# Changing a minibinder against a MOSC domain-containing protein

The target is a MOSC domain-containing protein from a Rhodospirillaceae bacterium.

Target sequence: MIKGRVVSLFTTPNGANKMISANHLSCVAGKGIEGDRYALGTGTYSKKPEPGRQLTIIEIEELEALKDHTNISCLPEQCRRNVISEGIRLNDLIGKIISIGTVQLRVHRLCQPCGYLEGKLKKPGLKDALWDKGGVRCEVLNDGKIMVENDISLVE

Starting binder: DKELEKEFEEFVEKNILPRVSKYSGKRGKELKKRVKKLIKEYEKEAKKVKSVNELIDLIDELMQDIYIAAEELGLSKTSKGELENN

Backbone model:
């Protein structure tokens, strides 16, 4: 059985703000994370609903490997993802349904790093170093709460 | 914000248009058409952006829409975006 865990959680109510560490995320089916910029419609554009915009996850191992292999540091709060996971290989789960605590998520696609962010962080090479390693975009399938230390597992 | 709007335009001109312009053939022409439409839509939102963080998110969403279009046209075998690495 593949089983990971939640290391840390982030949201922001306004796209203008830095990501804010949270102890839990309140998820709403078909909408995303309550209080997060995507669900609130503040500061981020979506001309067409896209389920993969609802919740993002990156493996802490990818951030650690980035530092080890390239000496580029990208802290969890800088990567603008909602969930930081440990112990589960998310790239292998595209198209699958996973659970985090009681919340089920469909893993839609890889979340590629943004070249504009690389320039603003002044970290040349960041986009290339995290290519295919920037986590996944997910759809929230049911209401519930995700908490730090929740298990992450494949639902079949 | 005119400065952020200009940064959006510069990113498009330097990072998106050159890569899309390398595609030819029927599927490449269709990708170019869809990308041009996407850029016009996102330009309207770029006028409303008031912060670097908002612009980061906006560009990230634009690139995801471009990757989806490329995938739909069979120009990518995985979620890996040809526009970024090829």
């Amino acid at each position: 059985m593949i089983k990971g865990r939640v290391v840390s959680l982030f949201t922001t109510p306004n796209g203008a703000n830095k990501m804010i560490s949270a102890n839990h995320l309140s998820c709403v089916a078909g909408k995303g994370i309550e209080g997060d910029r995507y669900a609130l419609g503040t500061g981020t554009y979506s001309k067409k609903p896209e389920p993969g915009r609802q919740l993002t996850i990156i493996e802490i191992e990818e951030l650690e490997a980035l530092k080890d292999h390239t000496n580029i540091s990208c802290l969890p709060e800088q990567c603008r993802r909602n969930v930081i996971s440990e112990g589960i290989r998310l790239n292998d789960l595209i198209g699958k349904i996973i659970s985090i605590g009681t919340v089920q998520l469909r893993v839609h696609r890889l979340c590629q790093p943004c070249g504009y962010l690389e320039g603003k962080l002044k970290k040349p090479g960041l986009k290339d170093a995290l290519w295919d390693k920037g986590g996944v975009r997910c759809e929230v399938l049911n209401d519930g709460k995700i908490m730090v230390e929740n298990d992450i597992s494949l639902v079949e | 914000d005119k400065e952020l709007e200009k940064e959006f335009e510069e990113f498009v001109e330097k990072n998106i248009l050159p890569r899309v312009s390398k595609y030819s053939g029927k599927r490449g022409k269709e990708l170019k058409k869809r990308v041009k439409k996407l850029i016009k839509e996102y330009e309207k939102e770029a006028k409303k952006v008031k912060s670097v963080n908002e612009l980061i998110d906006l560009i990230d969403e634009l690139m995801q829409d471009i990757y989806i279009a490329a995938e739909e046209l069979g120009l990518s075998k995985t979620s890996k975006g040809e526009l970024e690495n090829n």

None of these binders has been made or tested; all structures and binding outcomes are computed predictions.

## Lys80 to Glu

Binder Lys80, in a loop, rests against target Trp131. With Glu here, which binds more strongly, the variant or the starting design?

Prediction: Neither; they look equivalent. Glu80 finds no lasting partner, so the contact with target Trp131 seems dispensable at this position. The starting design remains the current lead.

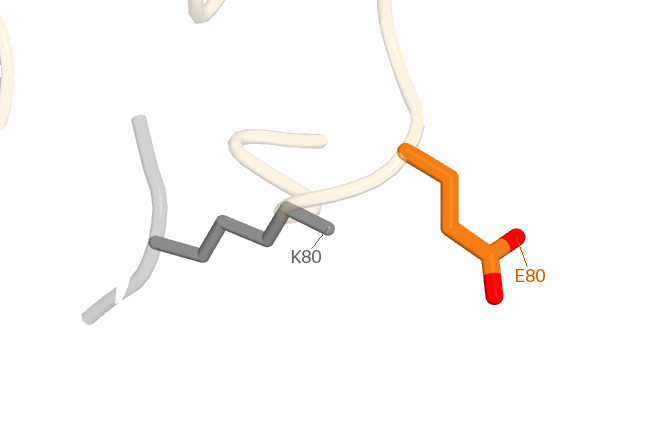
Lys80 to Glu, with no target residue close enough to draw; close-ups show old side chains in gray, new ones in orange and target residues in blue. In every panel, a dashed line is a polar contact in that particular model; some don't hold up in repeat predictions, and the text doesn't count them.

## Asp60 to Glu

Binder Asp60, in the third helix, forms a salt bridge with target Arg137. After it becomes Glu, does the binder hold the target more or less avidly?

Prediction: More avidly, it seems. Glu60 pairs with target Arg81. An extra methylene probably gives the same negative charge better reach among the target's arginines. The change is carried forward.

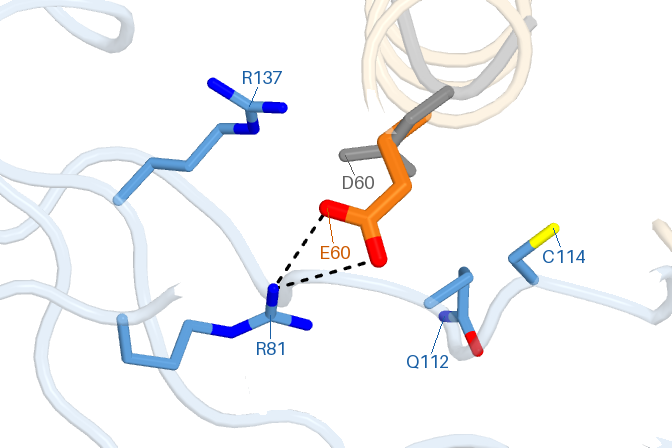
Asp60 to Glu, with target Arg81, Gln112, Cys114 and Arg137.

## Asp57 to Ile, Glu71 to Leu, Glu84 to Gln

In the binder's third helix, Asp57 forms salt bridges with target Arg37 and Arg80, and Glu71 with target Arg109. Binder Glu84, in a strand, grazes target Trp131. Is a variant with Ile57, Leu71 and Gln84 a weaker or stronger partner?

Prediction: Much weaker, it appears, with no reliable bound arrangement. Stripping acids from a face that meets arginines is a plausible cause, though no single change can be blamed. The current lead stays.

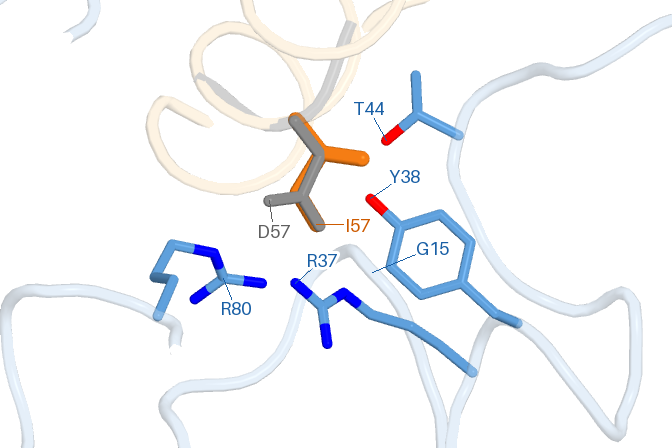
Asp57 to Ile, laid onto the earlier design's pose, with target Gly15, Arg37, Tyr38, Thr44 and Arg80.

## Lys77 to Leu

Binder Lys77, in the first strand, only brushes target Trp131 and Asp132. Which binds more strongly, the Leu77 variant or the current lead?

Prediction: The variant appears stronger and becomes the current lead. Leu77 itself hardly meets target Trp131, but the backbone of binder Ser79 gains a hydrogen bond to target Lys127, and binder Asp57 settles against target Arg37. The benefit may be indirect, with a nonpolar residue helping to position this stretch.

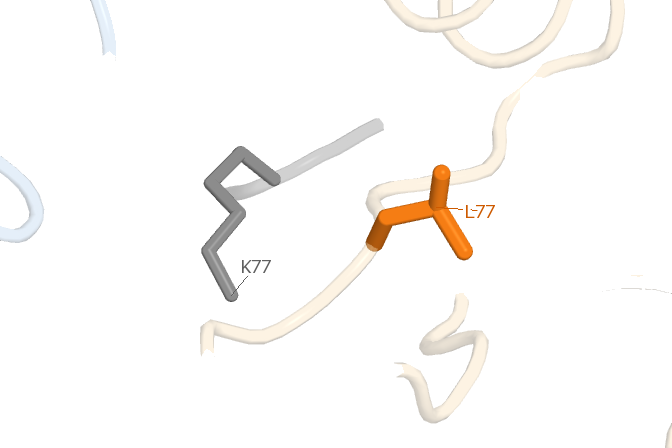
Lys77 to Leu, with no target residue close enough to draw.

## Glu61 to Lys

Binder Glu61, midway along the third helix, lies against target Arg53, hydrogen-bonds to it through the backbone, and forms salt bridges with it and target Arg137. With Lys here, is binding more or less avid?

Prediction: Far less avid, it seems, and no dependable pose emerges. A positive charge between these arginines likely replaces attraction with repulsion. Glu61 stays.

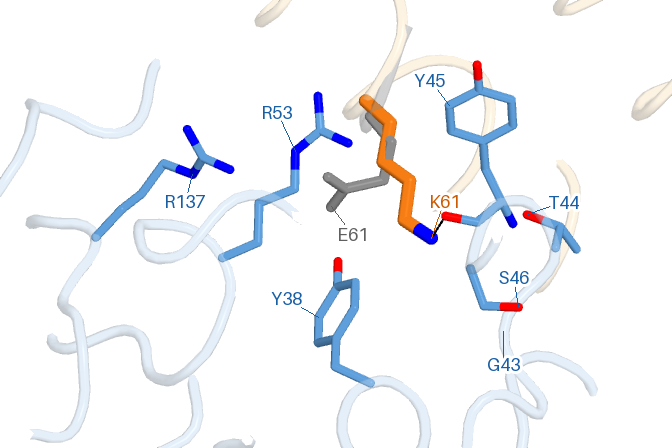
Glu61 to Lys, with target residues including Tyr38, Tyr45, Arg53 and Arg137.

## Asn15 to Asp

Binder Asn15, in the first helix, has no regular contact with the target. Is the Asp15 variant a weaker or stronger partner?

Prediction: Apparently neither. Asp15 just skims target Lys127, probably too loosely for the opposite charges to matter. The change is not kept.

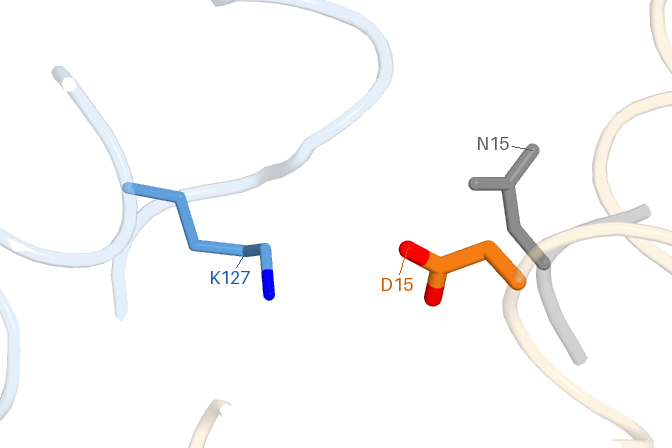
Asn15 to Asp, with target Lys127.

## Tyr42 to Trp

Binder Tyr42, in the second helix, lightly touches target Arg53. How does the Trp42 variant rank against the current lead?

Prediction: They look equivalent. The larger ring lies against target Tyr45 and Arg53, while binder Glu60 loses a salt bridge that it makes to target Arg137 in the current lead. Gain and loss may cancel. Tyr42 stays.

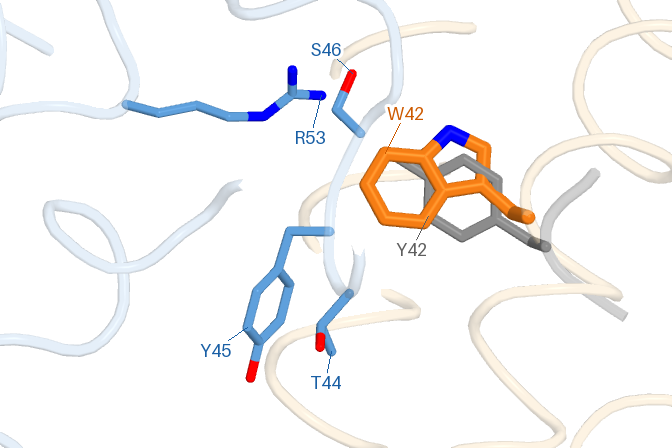
Tyr42 to Trp, with target Thr44, Tyr45, Ser46 and Arg53.

## Leu31 to Phe, Gln64 to Asp, Glu84 to Lys

Binder Gln64, in the third helix, rests on target Arg137 and hydrogen-bonds to it. Binder Leu31, in the second helix, and Glu84 make no persistent target contact. With Phe31, Asp64 and Lys84, is binding more or less avid?

Prediction: Far more avid, it seems. Asp64 forms salt bridges with target Arg53, Arg109 and Arg137, while Phe31 and Lys84 stay off the interface. An acid suits this positive cluster, but this variant alone cannot divide the credit. All three changes are carried forward.

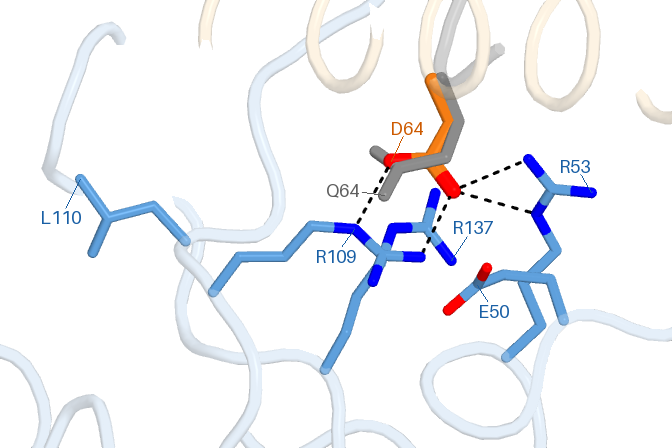
Gln64 to Asp, with target Glu50, Arg53, Arg109, Leu110 and Arg137.

## Asp64 to Gln

Binder Asp64 now pairs with target Arg53, Arg109 and Arg137. Does restoring Gln, with Phe31 and Lys84 left in place, give a weaker or stronger partner?

Prediction: Weaker, it appears. Gln64 hydrogen-bonds to target Arg137 and lies against it, but a neutral amide cannot form salt bridges. This isolates Asp64 as a contributor to the preceding gain, most likely through its charge, though it may not account for all of it. Asp64 stays.

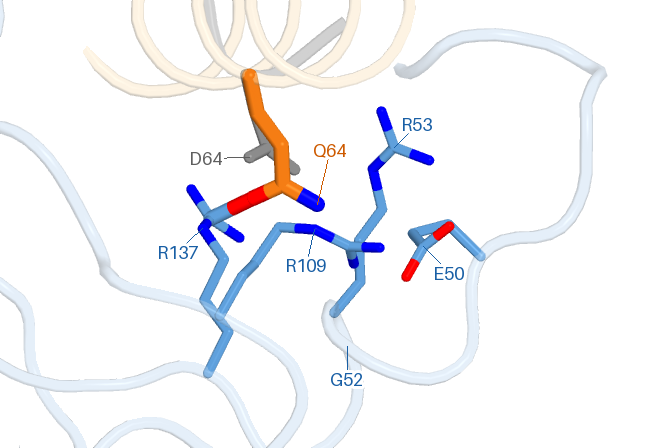
Asp64 to Gln, with target Glu50, Gly52, Arg53, Arg109 and Arg137.

## Ile59 to His, Asp64 to Ala, Glu71 to Gly

Along the binder's third helix, Ile59 sits against target Cys114 and Tyr116, Asp64 engages the arginine cluster, and Glu71 grazes target Arg109. Which binds more strongly, the current lead or a variant with His59, Ala64 and Gly71?

Prediction: The current lead, by a wide margin, so it stays. His59 keeps the contacts of Ile, but Ala64 scarcely reaches target Arg137 and Gly71 loses touch with the target. Losing the acid at 64 fits the Gln result. A more polar residue at 59 and a helix-loosening glycine could add to the cost.

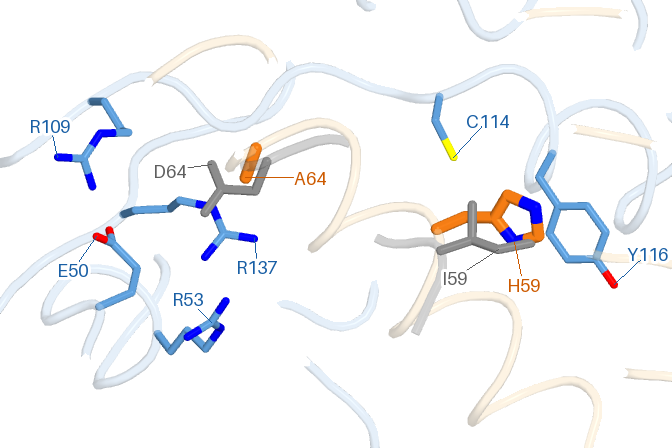
Asp64 to Ala and Ile59 to His, with target Glu50, Arg53, Arg109, Cys114, Tyr116 and Arg137.

## Asp1 to Asn, Lys26 to Glu, Ser51 to Ala

Binder Asp1 is at the chain's start, Lys26 in the second helix and Ser51 in the loop before the third. None consistently touches the target in the current lead. With Asn1, Glu26 and Ala51, is binding more or less avid?

Prediction: More avid, it seems. The new residues also make no lasting target contact, and a few contacts elsewhere disappear, so the interface does not explain the gain. All three changes are carried forward.

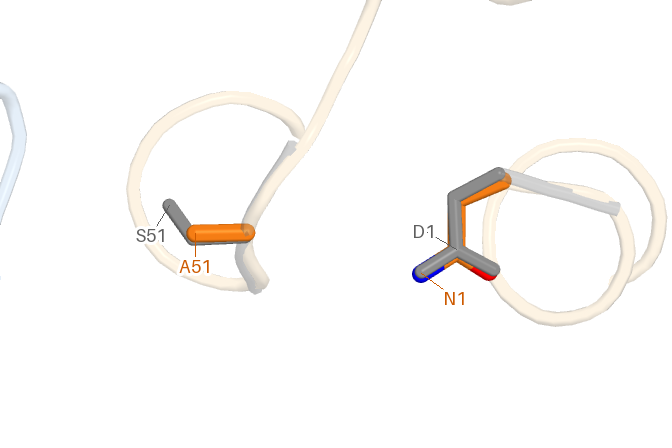
Asp1 to Asn and Ser51 to Ala, with no target residue close enough to draw.

## Ile68 to Tyr

Binder Ile68, late in the third helix, nestles against target Glu50 and Arg109. Is the Tyr68 variant a weaker or stronger partner?

Prediction: Weaker, it appears. Tyr68 keeps neither contact. Its long, flat side chain probably cannot settle where compact, branched Ile fits. Ile68 stays.

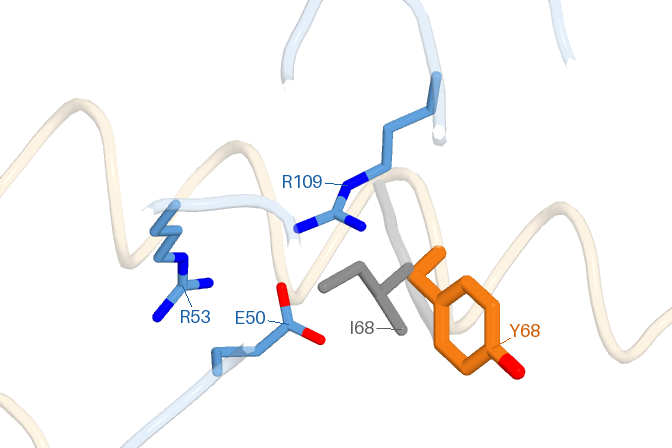
Ile68 to Tyr, with target Glu50, Arg53 and Arg109.

## Ile59 to Tyr, Leu77 to His, Ser79 to Glu

Binder Ile59 rests on target Tyr116, and binder Leu77 brushes target Trp131. Binder Ser79, in a loop, hydrogen-bonds to target Asp128 and, through its backbone, to target Lys127, while lying against Asp128 and Trp131. How does a variant with Tyr59, His77 and Glu79 rank against the current lead?

Prediction: The current lead binds far more strongly and stays. The variant sits differently on the target. Tyr59 meets target Cys114 and Tyr116, but His77 and Glu79 lose contact. Glu may be too long for the serine's site and repelled by target Asp128, although the three effects cannot be separated.

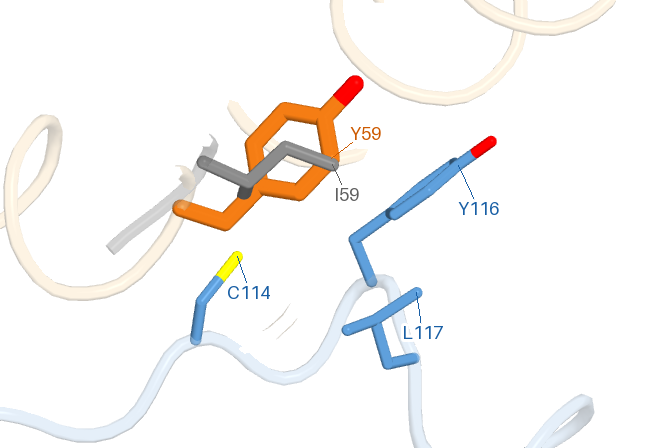
Ile59 to Tyr, with target Cys114, Tyr116 and Leu117.

## Ile56 to Met, Thr78 to Tyr, Ser79 to Lys

Binder Ile56, in the third helix, fits against target Arg80, Tyr116 and Leu117. Binder Thr78, in the first strand, grazes target Trp131, and binder Ser79 meets target Lys127, Asp128 and Trp131. With Met56, Tyr78 and Lys79, is binding more or less avid?

Prediction: Much less avid, it seems, and the binder again shifts. Met56 keeps target Tyr116 and Leu117 but loses Arg80, while Tyr78 and Lys79 find no stable partner. Long side chains of either charge at 79 lose the serine's contacts, suggesting that size matters, though both come with other changes. The current lead stays.

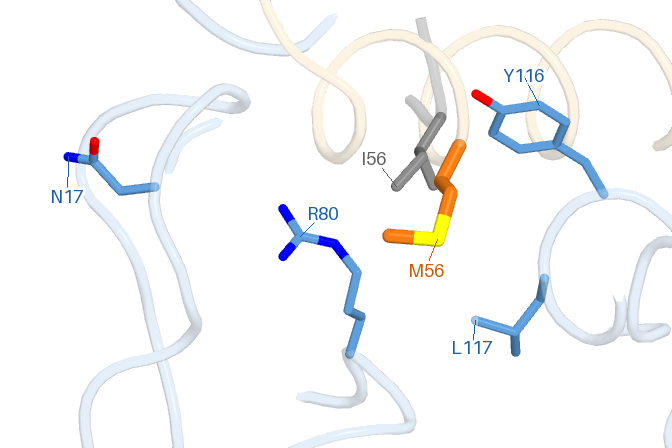
Ile56 to Met, with target Asn17, Arg80, Tyr116 and Leu117.

## Glu54 to Asp, Ile59 to Leu, Glu61 to Asp

In the binder's third helix, Glu54 makes a backbone hydrogen bond to target Tyr45, and Ile59 rests on target Tyr116. Binder Glu61 lies against target Thr44, pairs with target Arg53 and hydrogen-bonds to the backbone of target Tyr45 and Ser46. Is a variant with Asp54, Leu59 and Asp61 a weaker or stronger partner?

Prediction: Weaker, it appears. Leu59 still meets target Tyr116, but Asp54 loses its hydrogen bond. Asp61 keeps the bond to target Tyr45, loses Ser46 and trades Arg53 for Arg37. Charge is unchanged, so shorter reach is a plausible cause, though no change is isolated. None is kept.

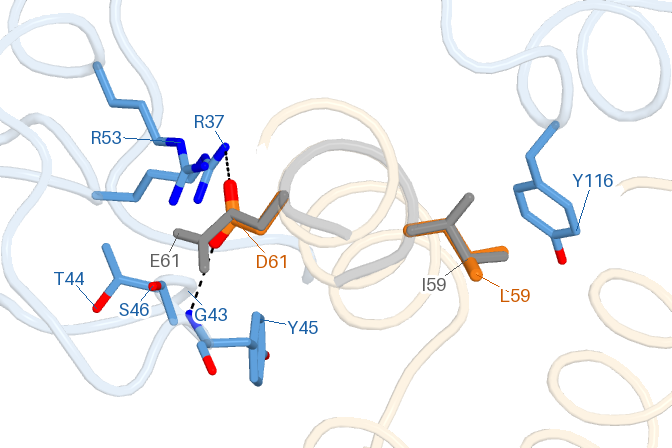
Glu61 to Asp and Ile59 to Leu, with target residues including Arg37, Tyr45, Ser46, Arg53 and Tyr116.

## Leu77 to Gln

Binder Leu77 makes only glancing contact with target Trp131. Which binds more strongly, the Gln77 variant or the current lead?

Prediction: The current lead binds more strongly and stays. Gln77 touches the tryptophan just as lightly, while binder Glu60 loses a salt bridge to target Arg80. Leu outranks both Lys and Gln here, suggesting a preference for a nonpolar side chain that direct contacts do not explain.

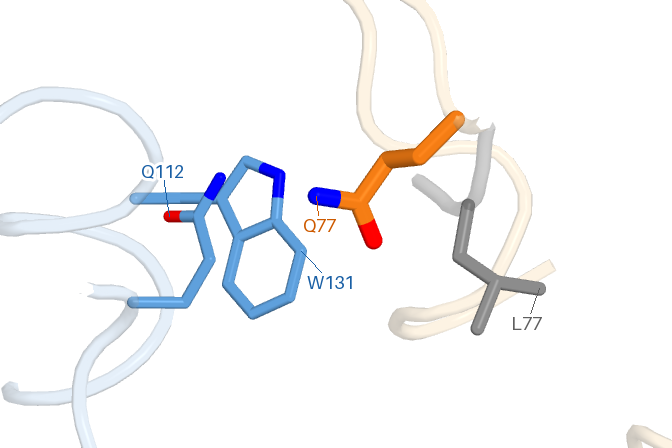
Leu77 to Gln, with target Gln112 and Trp131.

## The resulting design

The best design overall carries Asp1 to Asn, Lys26 to Glu, Leu31 to Phe, Ser51 to Ala, Asp60 to Glu, Gln64 to Asp, Lys77 to Leu and Glu84 to Lys. It is predicted to bind far more strongly than the starting design, through a confidently modelled interface.

Final binder: NKELEKEFEEFVEKNILPRVSKYSGERGKEFKKRVKKLIKEYEKEAKKVKAVNELIDLIEELMDDIYIAAEELGLSLTSKGELKNN

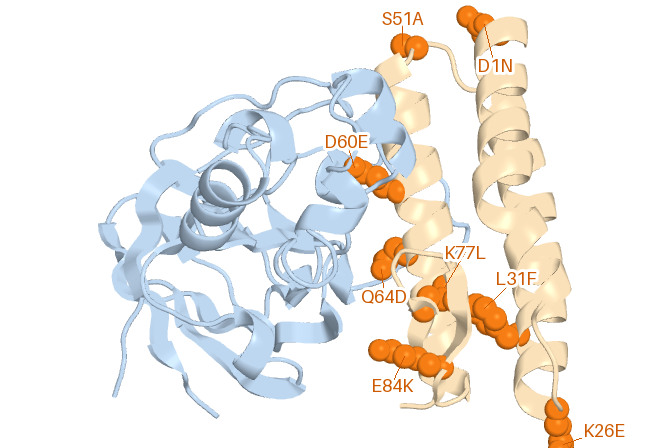
The final complex, with the target in pale blue, the binder in pale orange and side chains that differ from the start as orange spheres.

## What does this target want from a binder?

The predictions favor an acidic face on the binder's third helix. Asp57 pairs with target Arg37 and Arg80, Glu60 with target Arg80, Glu61 and Asp65 with target Arg53, and Asp64 with target Arg53, Arg109 and Arg137. Single changes support Glu over Asp at 60, Glu over Lys at 61 and Asp over Gln at 64.

The models pair these charges with nonpolar packing. Binder Phe11, Leu55, Ile56 and Ile59 gather around target Tyr116, binder Tyr42 and Leu58 meet target Tyr45, and binder Tyr67 meets target Trp131, though most of these are not tested individually. The predictions favor compact Ile at 68 and Leu at 77 and, less certainly, a small hydrogen-bonding Ser at 79 beside target Lys127 and Asp128.

They argue against neutralizing or reversing the central acids, a bulky ring at 68, polar residues at 77 and, tentatively, long charged side chains at 79.